The target is a polymer-forming cytoskeletal protein from Acinetobacter baumannii. Its binding site is a face of short β-strands and adjoining loops, where small and hydrophobic side chains lie among acidic ones.

Target sequence: MIQRFLKLFNRKPSEIKINGKSYHGSNVVIQDDGIFIDGGCVQGLSPKIEVVINGDCDSVDTTSGNVRIEGNVGDISTVSGNVTCGDVTGDIETVTGDVRARVIKGDIETLSGDVTTR

Starting binder, a helical miniprotein of 63 residues: KIRKVIRMFLKVVKKARASKGSDEDSEAGKMIENIEKDLISKGVKGMEEILEKAEKFIDKQNQ

Here is the predicted structure of the unmutated complex.
Amino acid sequence: MIQRFLKLFNRKPSEIKINGKSYHGSNVVIQDDGIFIDGGCVQGLSPKIEVVINGDCDSVDTTSGNVRIEGNVGDISTVSGNVTCGDVTGDIETVTGDVRARVIKGDIETLSGDVTTR
Amino acid sequence: KIRKVIRMFLKVVKKARASKGSDEDSEAGKMIENIEKDLISKGVKGMEEILEKAEKFIDKQNQ
Repeated sequence: MIQRFLKLFNRKPSEIKINGKSYHGSNVVIQDDGIFIDGGCVQGLSPKIEVVINGDCDSVDTTSGNVRIEGNVGDISTVSGNVTCGDVTGDIETVTGDVRARVIKGDIETLSGDVTTR
Repeated sequence: KIRKVIRMFLKVVKKARASKGSDEDSEAGKMIENIEKDLISKGVKGMEEILEKAEKFIDKQNQ
């Protein structure tokens, strides 16, 4: 029964470090008025925003903050922030931000950002 | 949201480039360049209304 294998893919919230401060969650949004995890604001903006996700996550949306994901990610959207990750199971949309991924399973739309595999 | 604004922008760019004689020096091309600069420098706040107006402008040019 395929449902038994689907239980093996249940994700735990991952540790998310934002400028060295630790949080847990599955969805990260870095936008003009704050940094949000799973819809809740956890930080205001700072001159440099560096996010490290120690595990998998469901989505990353960023304007200018850089994000490193140690595991796999669902969807990625970025204006100018750079994203490095494992496999992308969803879609990638970028304006000028670069995305480095291992395998990209979804669709890619970009204006001038580089989307590369490693 | 960010994804919605990025999709709207890329849609506007596609429509502008699909019009006959794609021209980066056109009024539409200059408008797109300015919106891109604003997205990079200011982010996505207020850009949804700007992109809706930009899309309507390009739609009128294509009629």

Every structure and binding outcome here is a computational prediction, and none has been measured.

The binder's first helix lays Ile2, Ile6, Phe9 and Leu10 across the site. From the same helix, Arg3 forms salt bridges with target Asp61 and Asp75, Arg7 with Glu93, and Lys14 with Glu109. The binder's second helix contributes Glu36 and Ile40, and the next loop contributes Val44 and Lys45. Substitutions are always in the binder, and each candidate is compared with the parent sequence, the best design so far.

## Candidate 1

Combining p.Ile6Trp, p.Phe9Leu and p.Val44Lys greatly weakens predicted binding. In the parent sequence, Ile6 nestles among target Ser77, Thr78, Val79, Glu93 and Val95, Phe9 covers Val95 and Leu111, and the Val44 backbone hydrogen-bonds to Asp32. The candidate has no reliable bound structure, so its contacts are unknown. Tryptophan may crowd this shallow surface while leucine covers too little, but their effects cannot be separated from that of the new lysine.

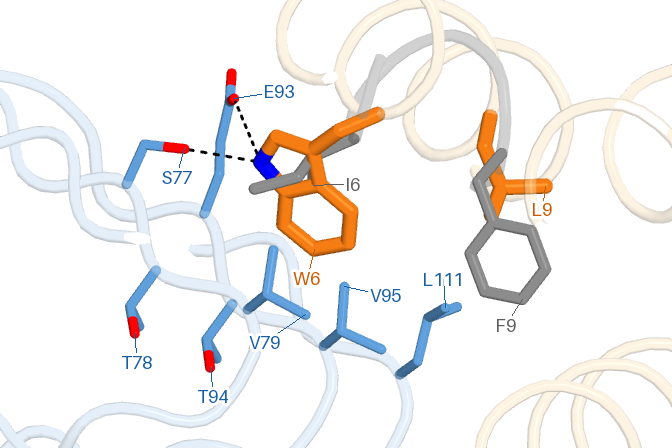
Substitutions p.Ile6Trp and p.Phe9Leu by target Ser77, Val79, Val95 and Leu111, with old side chains gray, new ones orange and target residues blue. These views use one predicted model apiece and draw its polar contacts as dashes; a bond that most other predictions lack is treated as absent in the text.

## Candidate 2

With p.Ile2Tyr and p.Ile40Ser, modelled affinity falls. Binder Ile2 normally rests against target Gln31, Asp61, Thr62 and Thr63, and Ile40 against Thr96. Neither replacement can be placed with confidence. Tyrosine may be too large for the first site, and serine offers little nonpolar surface at the second.

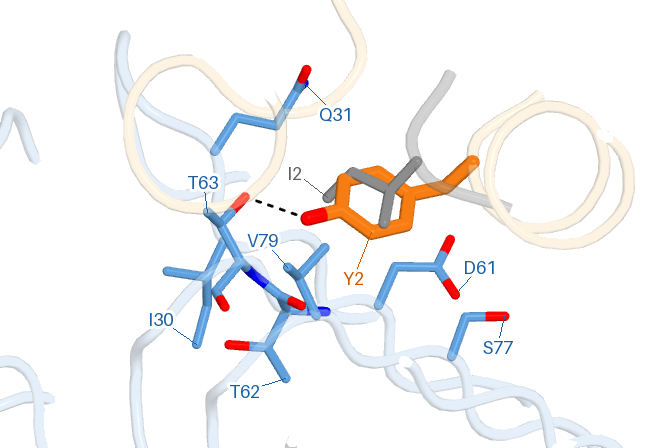
Substitution p.Ile2Tyr near target Gln31, Asp61, Thr62 and Thr63.

## Candidate 3

Following p.Glu36Asp and p.Lys45Arg, the predicted complex shows severely impaired binding and an uncertain arrangement. Both substitutions conserve charge. Aspartate, however, is shorter and less favorable in a helix, and may not reach target Leu111 as Glu36 does. Binder Lys45 bonds to target Asp32 through its backbone, which arginine could also do.

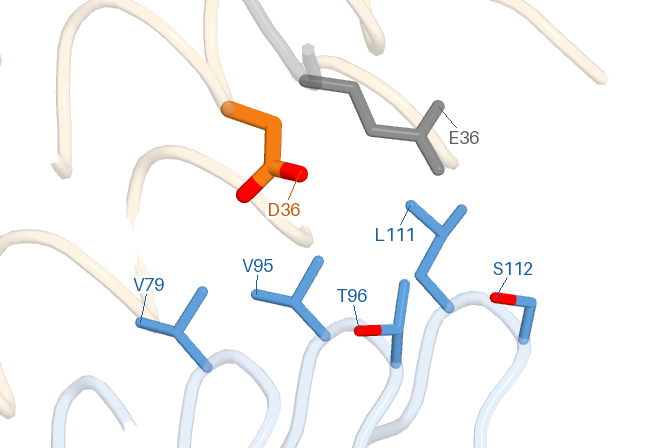
Substitution p.Glu36Asp near target Thr96, Leu111 and Ser112.

## Candidate 4

Should p.Glu36Ile and p.Lys42Gln be made, recognition of the target is expected to deteriorate sharply. No dependable complex emerges. Binder Lys42 only grazes target Asp32, so suspicion falls on position 36. Isoleucine might seem a natural partner for target Leu111, but it lacks the reach, flexibility and charge of glutamate.

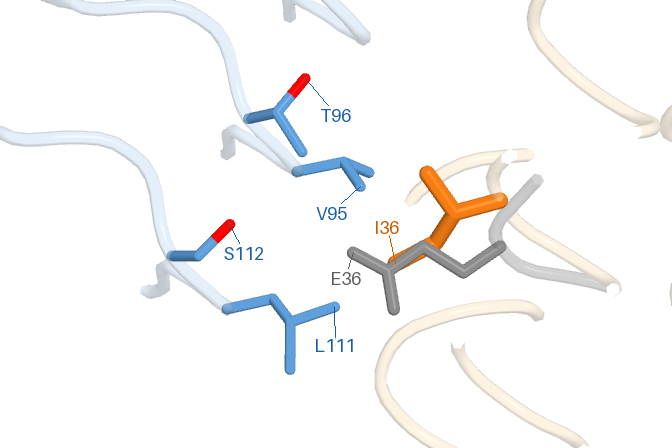
Substitution p.Glu36Ile near target Val95, Thr96 and Leu111.

## Candidate 5

The pair p.Lys14Arg and p.Leu51Ile strengthens predicted binding. Arg14 retains the salt bridge to target Glu109, and binder Val13 now meets target Leu111. Arginine's broad guanidinium group suits a carboxylate partner. Position 51, in the third helix, has no lasting target contact before or after, though it could contribute through the fold. Both substitutions enter the parent sequence.

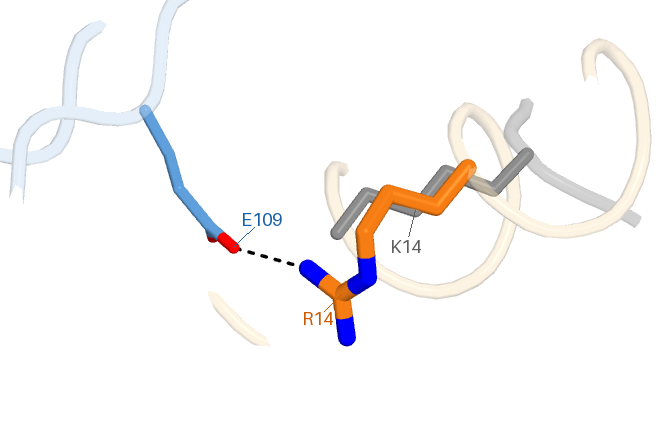
Substitution p.Lys14Arg beside target Glu109.

## Candidate 6

With p.Arg3Trp and p.Lys42Ser, computed affinity drops steeply, and the binder's placement becomes unreliable. Arg3 pairs with target Asp61 and Asp75 and lies against Ser77. A bulky, neutral tryptophan cannot form those salt bridges, a likelier cause than losing the marginal contact of binder Lys42.

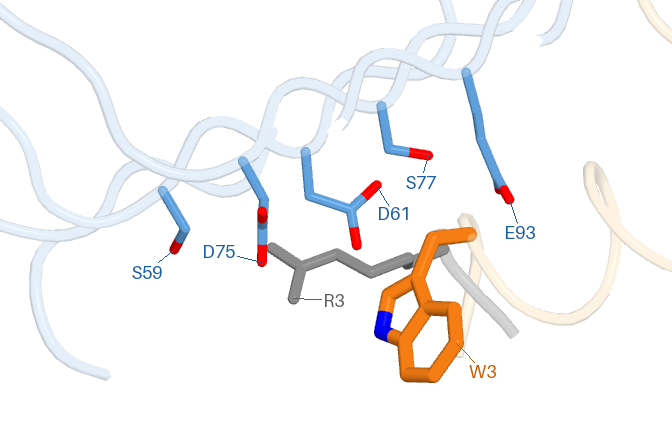
Substitution p.Arg3Trp near target Asp61, Asp75 and Ser77.

## Candidate 7

Following p.Ile2Tyr, p.Arg14Tyr and p.Val44Gln, the modelled complex shows much poorer binding and no settled orientation. Tyrosine again introduces bulk near target Gln31 and Thr63, while position 14 loses the charge that pairs with Glu109. Glutamine at 44 could in principle preserve the backbone bond to target Asp32.

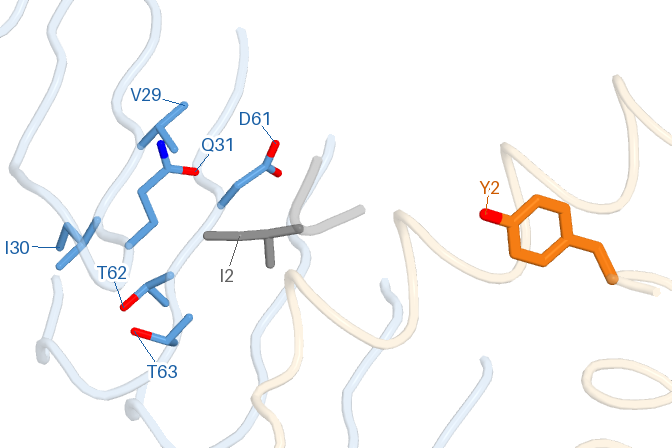
Substitution p.Ile2Tyr, overlaid on the parent's pose, near target Gln31, Asp61 and Thr63.

## Candidate 8

Should p.Ile2Pro and p.Ser22Gly be made, recognition is expected to improve. Pro2 keeps all of isoleucine's target partners and adds Val29. Binder Val44 also settles against target Thr63, and Lys45 against Asp32. Proline is compact and well tolerated at the start of a helix, which may allow a closer fit. Position 22 has no steady target contact in either form, but glycine could ease its loop. Both are carried forward.

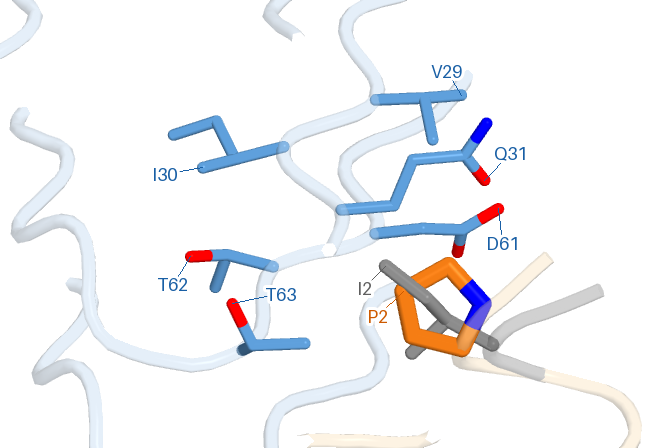
Substitution p.Ile2Pro near target Val29, Gln31, Asp61 and Thr63.

## Candidate 9

Together, p.Arg3Glu and p.Leu10Phe greatly weaken predicted binding, leaving no credible complex. Glutamate would probably repel target Asp61 and Asp75, which arginine attracts. Phenylalanine may also fit poorly where Leu10 lies among target Glu93, Glu109 and Leu111.

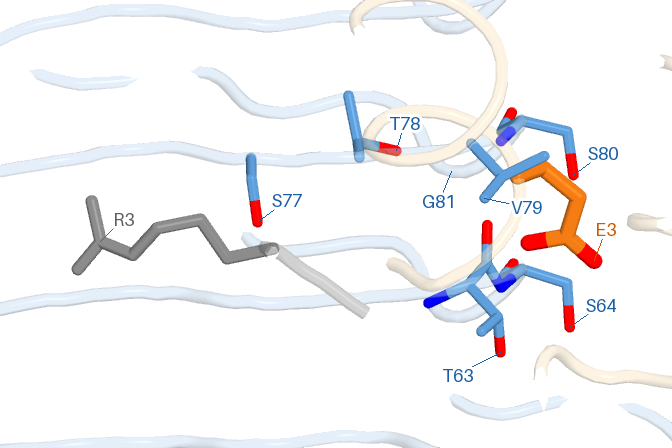
Substitution p.Arg3Glu, overlaid on the parent's pose, with target Thr63, Ser77 and Val79.

## Candidate 10

With p.Arg3Gln, p.Leu10Met and p.Arg17Gln, modelled affinity is much lower, and the new contacts are uncertain. Methionine is a mild replacement for Leu10, and binder Arg17 only brushes target Thr110 and Leu111. Glutamine at 3 can hydrogen-bond but is shorter and uncharged, which suggests that polarity alone does not satisfy the target's aspartates.

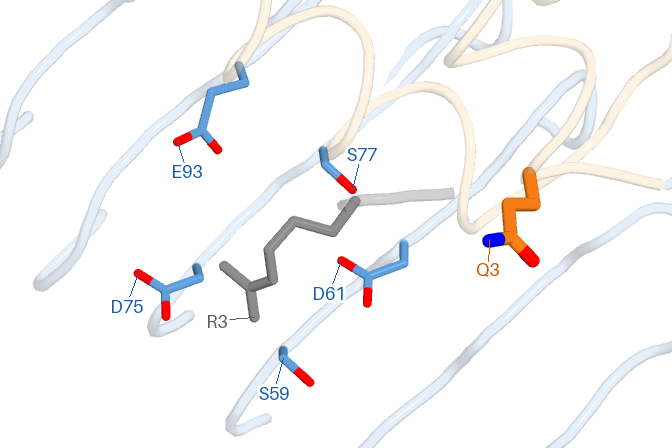
Substitution p.Arg3Gln, overlaid on the parent's pose, near target Asp61, Asp75 and Ser77.

## Candidate 11

Following p.Arg3Pro, p.Leu10Gln and p.Lys45Met, predicted binding is badly impaired, with no trustworthy bound structure. Proline removes the salt bridges of Arg3, and glutamine puts a polar group where Leu10 meets target Leu111. Methionine removes a positive charge near target Asp32. Any of these could contribute.

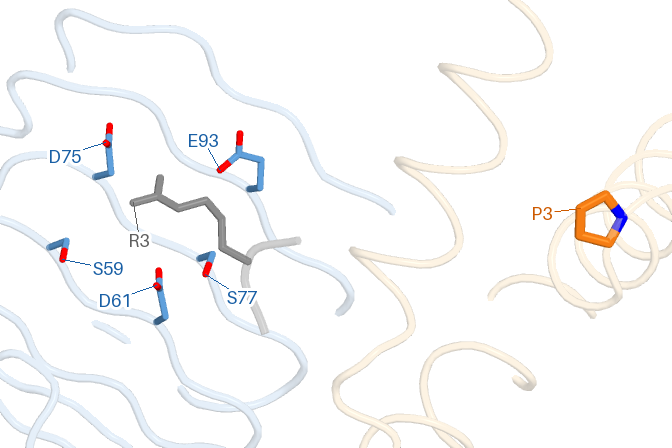
Substitution p.Arg3Pro, overlaid on the parent's pose, near target Asp61, Asp75 and Ser77.

## Candidate 12

Should p.Arg14His and p.Arg17Met be made, recognition is expected to suffer heavily. The binder no longer docks convincingly. Histidine is short and mostly neutral, a poor substitute in the salt bridge to target Glu109. Methionine removes another positive charge from the same end of the helix, near target Thr110 and Leu111.

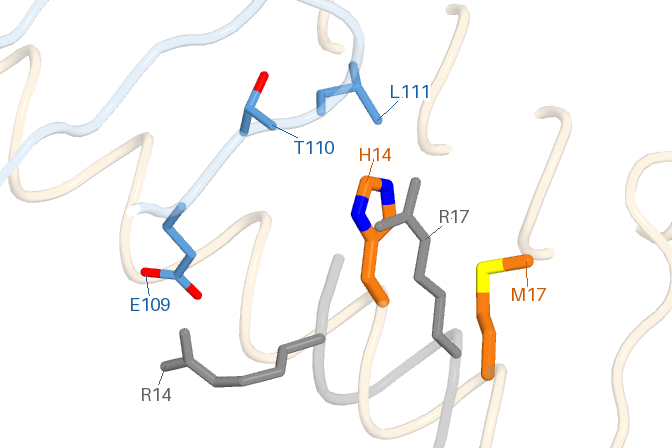
Substitutions p.Arg14His and p.Arg17Met, overlaid on the parent's pose, near target Glu109, Thr110 and Leu111.

## Candidate 13

The combination of p.Leu10Glu, p.Arg14Leu and p.Arg17Lys sharply weakens computed binding and leaves the complex ill-defined. Position 17 stays positive, but position 14 loses its salt bridge, and position 10 would place a carboxylate between target Glu93 and Glu109. An unfavorable charge balance is a plausible explanation.

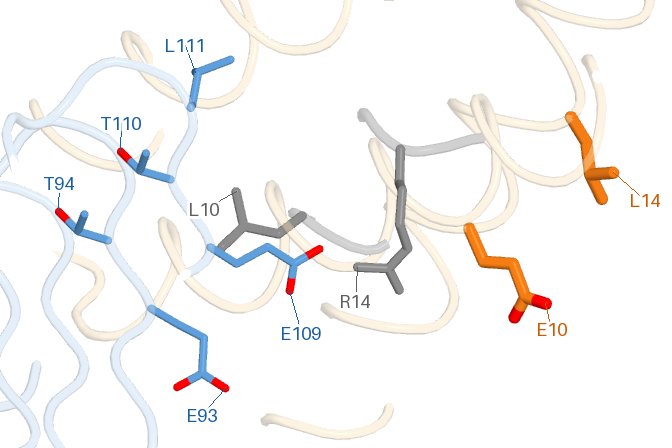
Substitutions p.Leu10Glu and p.Arg14Leu, overlaid on the parent's pose, near target Glu93, Glu109 and Leu111.

## Candidate 14

With p.Lys1Ser, p.Lys11Arg and p.Ile40Val, predicted affinity improves. The smaller Val40 meets target Ser80 instead of Thr96. Position 1 still only skims the target, and position 11 makes no persistent contact. Elsewhere, binder Leu10 reaches target Thr110, and Arg17 hydrogen-bonds to the backbone of target Leu111. Binder Arg3 gives up Asp75 but gains a backbone hydrogen bond to Asp61. These shifts suggest a slight reseating of the binder that cannot be assigned to one substitution. All three join the parent sequence.

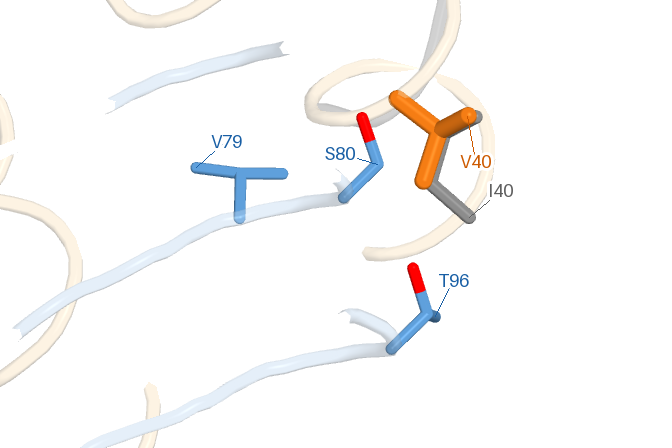
Substitution p.Ile40Val near target Val79, Ser80 and Thr96.

## Candidate 15

Following p.Glu27Lys and p.Glu36Lys, the modelled complex shows far weaker binding and no clear geometry. Binder Glu27 has no regular target contact, whereas Glu36 now lies against target Thr96 and Leu111. Lysine has the length for that packing, so the contacts do not readily explain the loss. Two charge reversals may disturb the already lysine-rich binder itself.

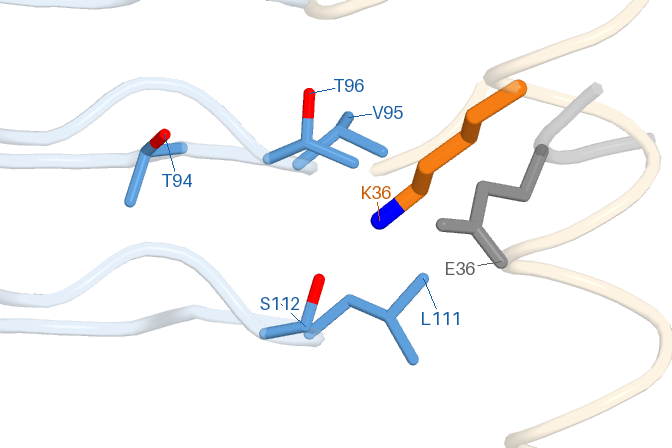
Substitution p.Glu36Lys, overlaid on the parent's pose, near target Thr96, Leu111 and Ser112.

## Candidate 16

Should p.Glu27Lys, p.Gly29Met and p.Glu36Lys be made, recognition is expected to deteriorate markedly, again without a reliable complex. Binder Gly29, in the second helix, makes no sustained target contact. Methionine generally favors helices more than glycine, but does not offset the two charge reversals here.

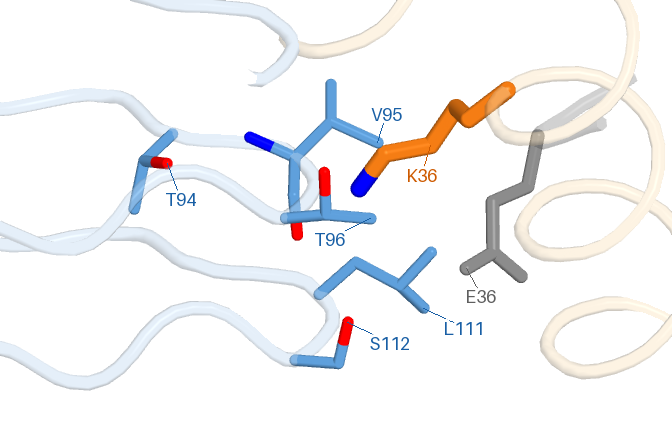
Substitution p.Glu36Lys, overlaid on the parent's pose, with target Val95, Thr96 and Leu111.

## Candidate 17

The pair p.Arg3Glu and p.Leu39Lys greatly weakens predicted binding, and the new interface is unresolved. In this parent sequence, Arg3 hydrogen-bonds to target Ser77 and the Val60 backbone and lies against Asp61. Glutamate's side chain cannot donate those bonds and brings a like charge near the aspartate. Binder Leu39 only lightly touches target Val79 and Val95, but lysine there may disrupt hydrophobic packing.

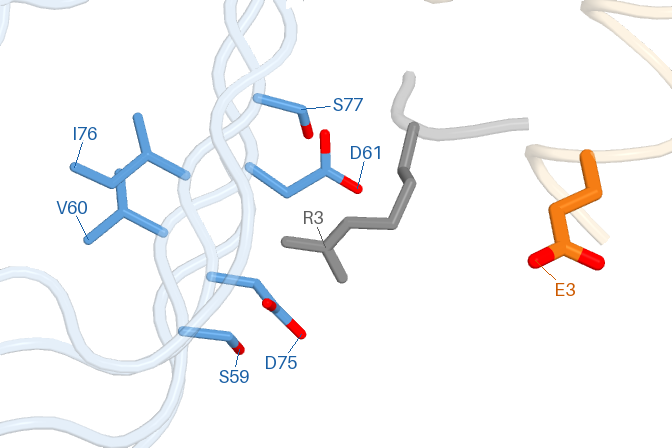
Substitution p.Arg3Glu, overlaid on the parent's pose, near target Val60, Asp61 and Ser77.

## The resulting design

Candidate 14 is the best overall, with a confidently modelled interface and far better predicted binding than the starting design. It carries p.Lys1Ser, p.Ile2Pro, p.Lys11Arg, p.Lys14Arg, p.Ser22Gly, p.Ile40Val and p.Leu51Ile.

Final sequence: SPRKVIRMFLRVVRKARASKGGDEDSEAGKMIENIEKDLVSKGVKGMEEIIEKAEKFIDKQNQ

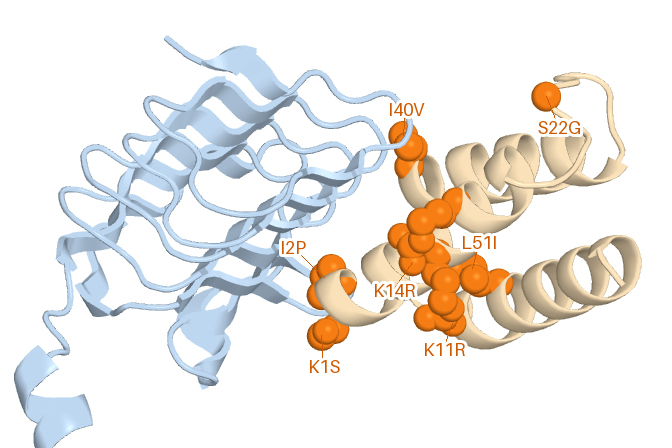
The final complex, with the target pale blue, the binder pale orange and side chains that differ from the start as orange spheres.

For this target, the predictions favor a helix with a hydrophobic stripe bordered by positive charges. Binder Ile6, Phe9, Leu10 and Val13 form the stripe, covering target Val79, Val95 and Leu111. Arg3 hydrogen-bonds beside target Asp61, Arg7 and Arg14 pair with Glu93 and Glu109, and Arg17 bonds to the Leu111 backbone. Around these, the predictions favor compact proline at binder position 2, glutamate at 36, a modest nonpolar residue at 40, and a loop at 44 and 45 whose backbone reaches target Asp32.

They disfavor large aromatics at binder positions 2, 3, 6 and 10, polar residues at 10, loss of positive charge at 3 or 14, and aspartate, isoleucine or lysine at 36. Because every candidate combines substitutions, these preferences are inferred from combinations, and none is established singly.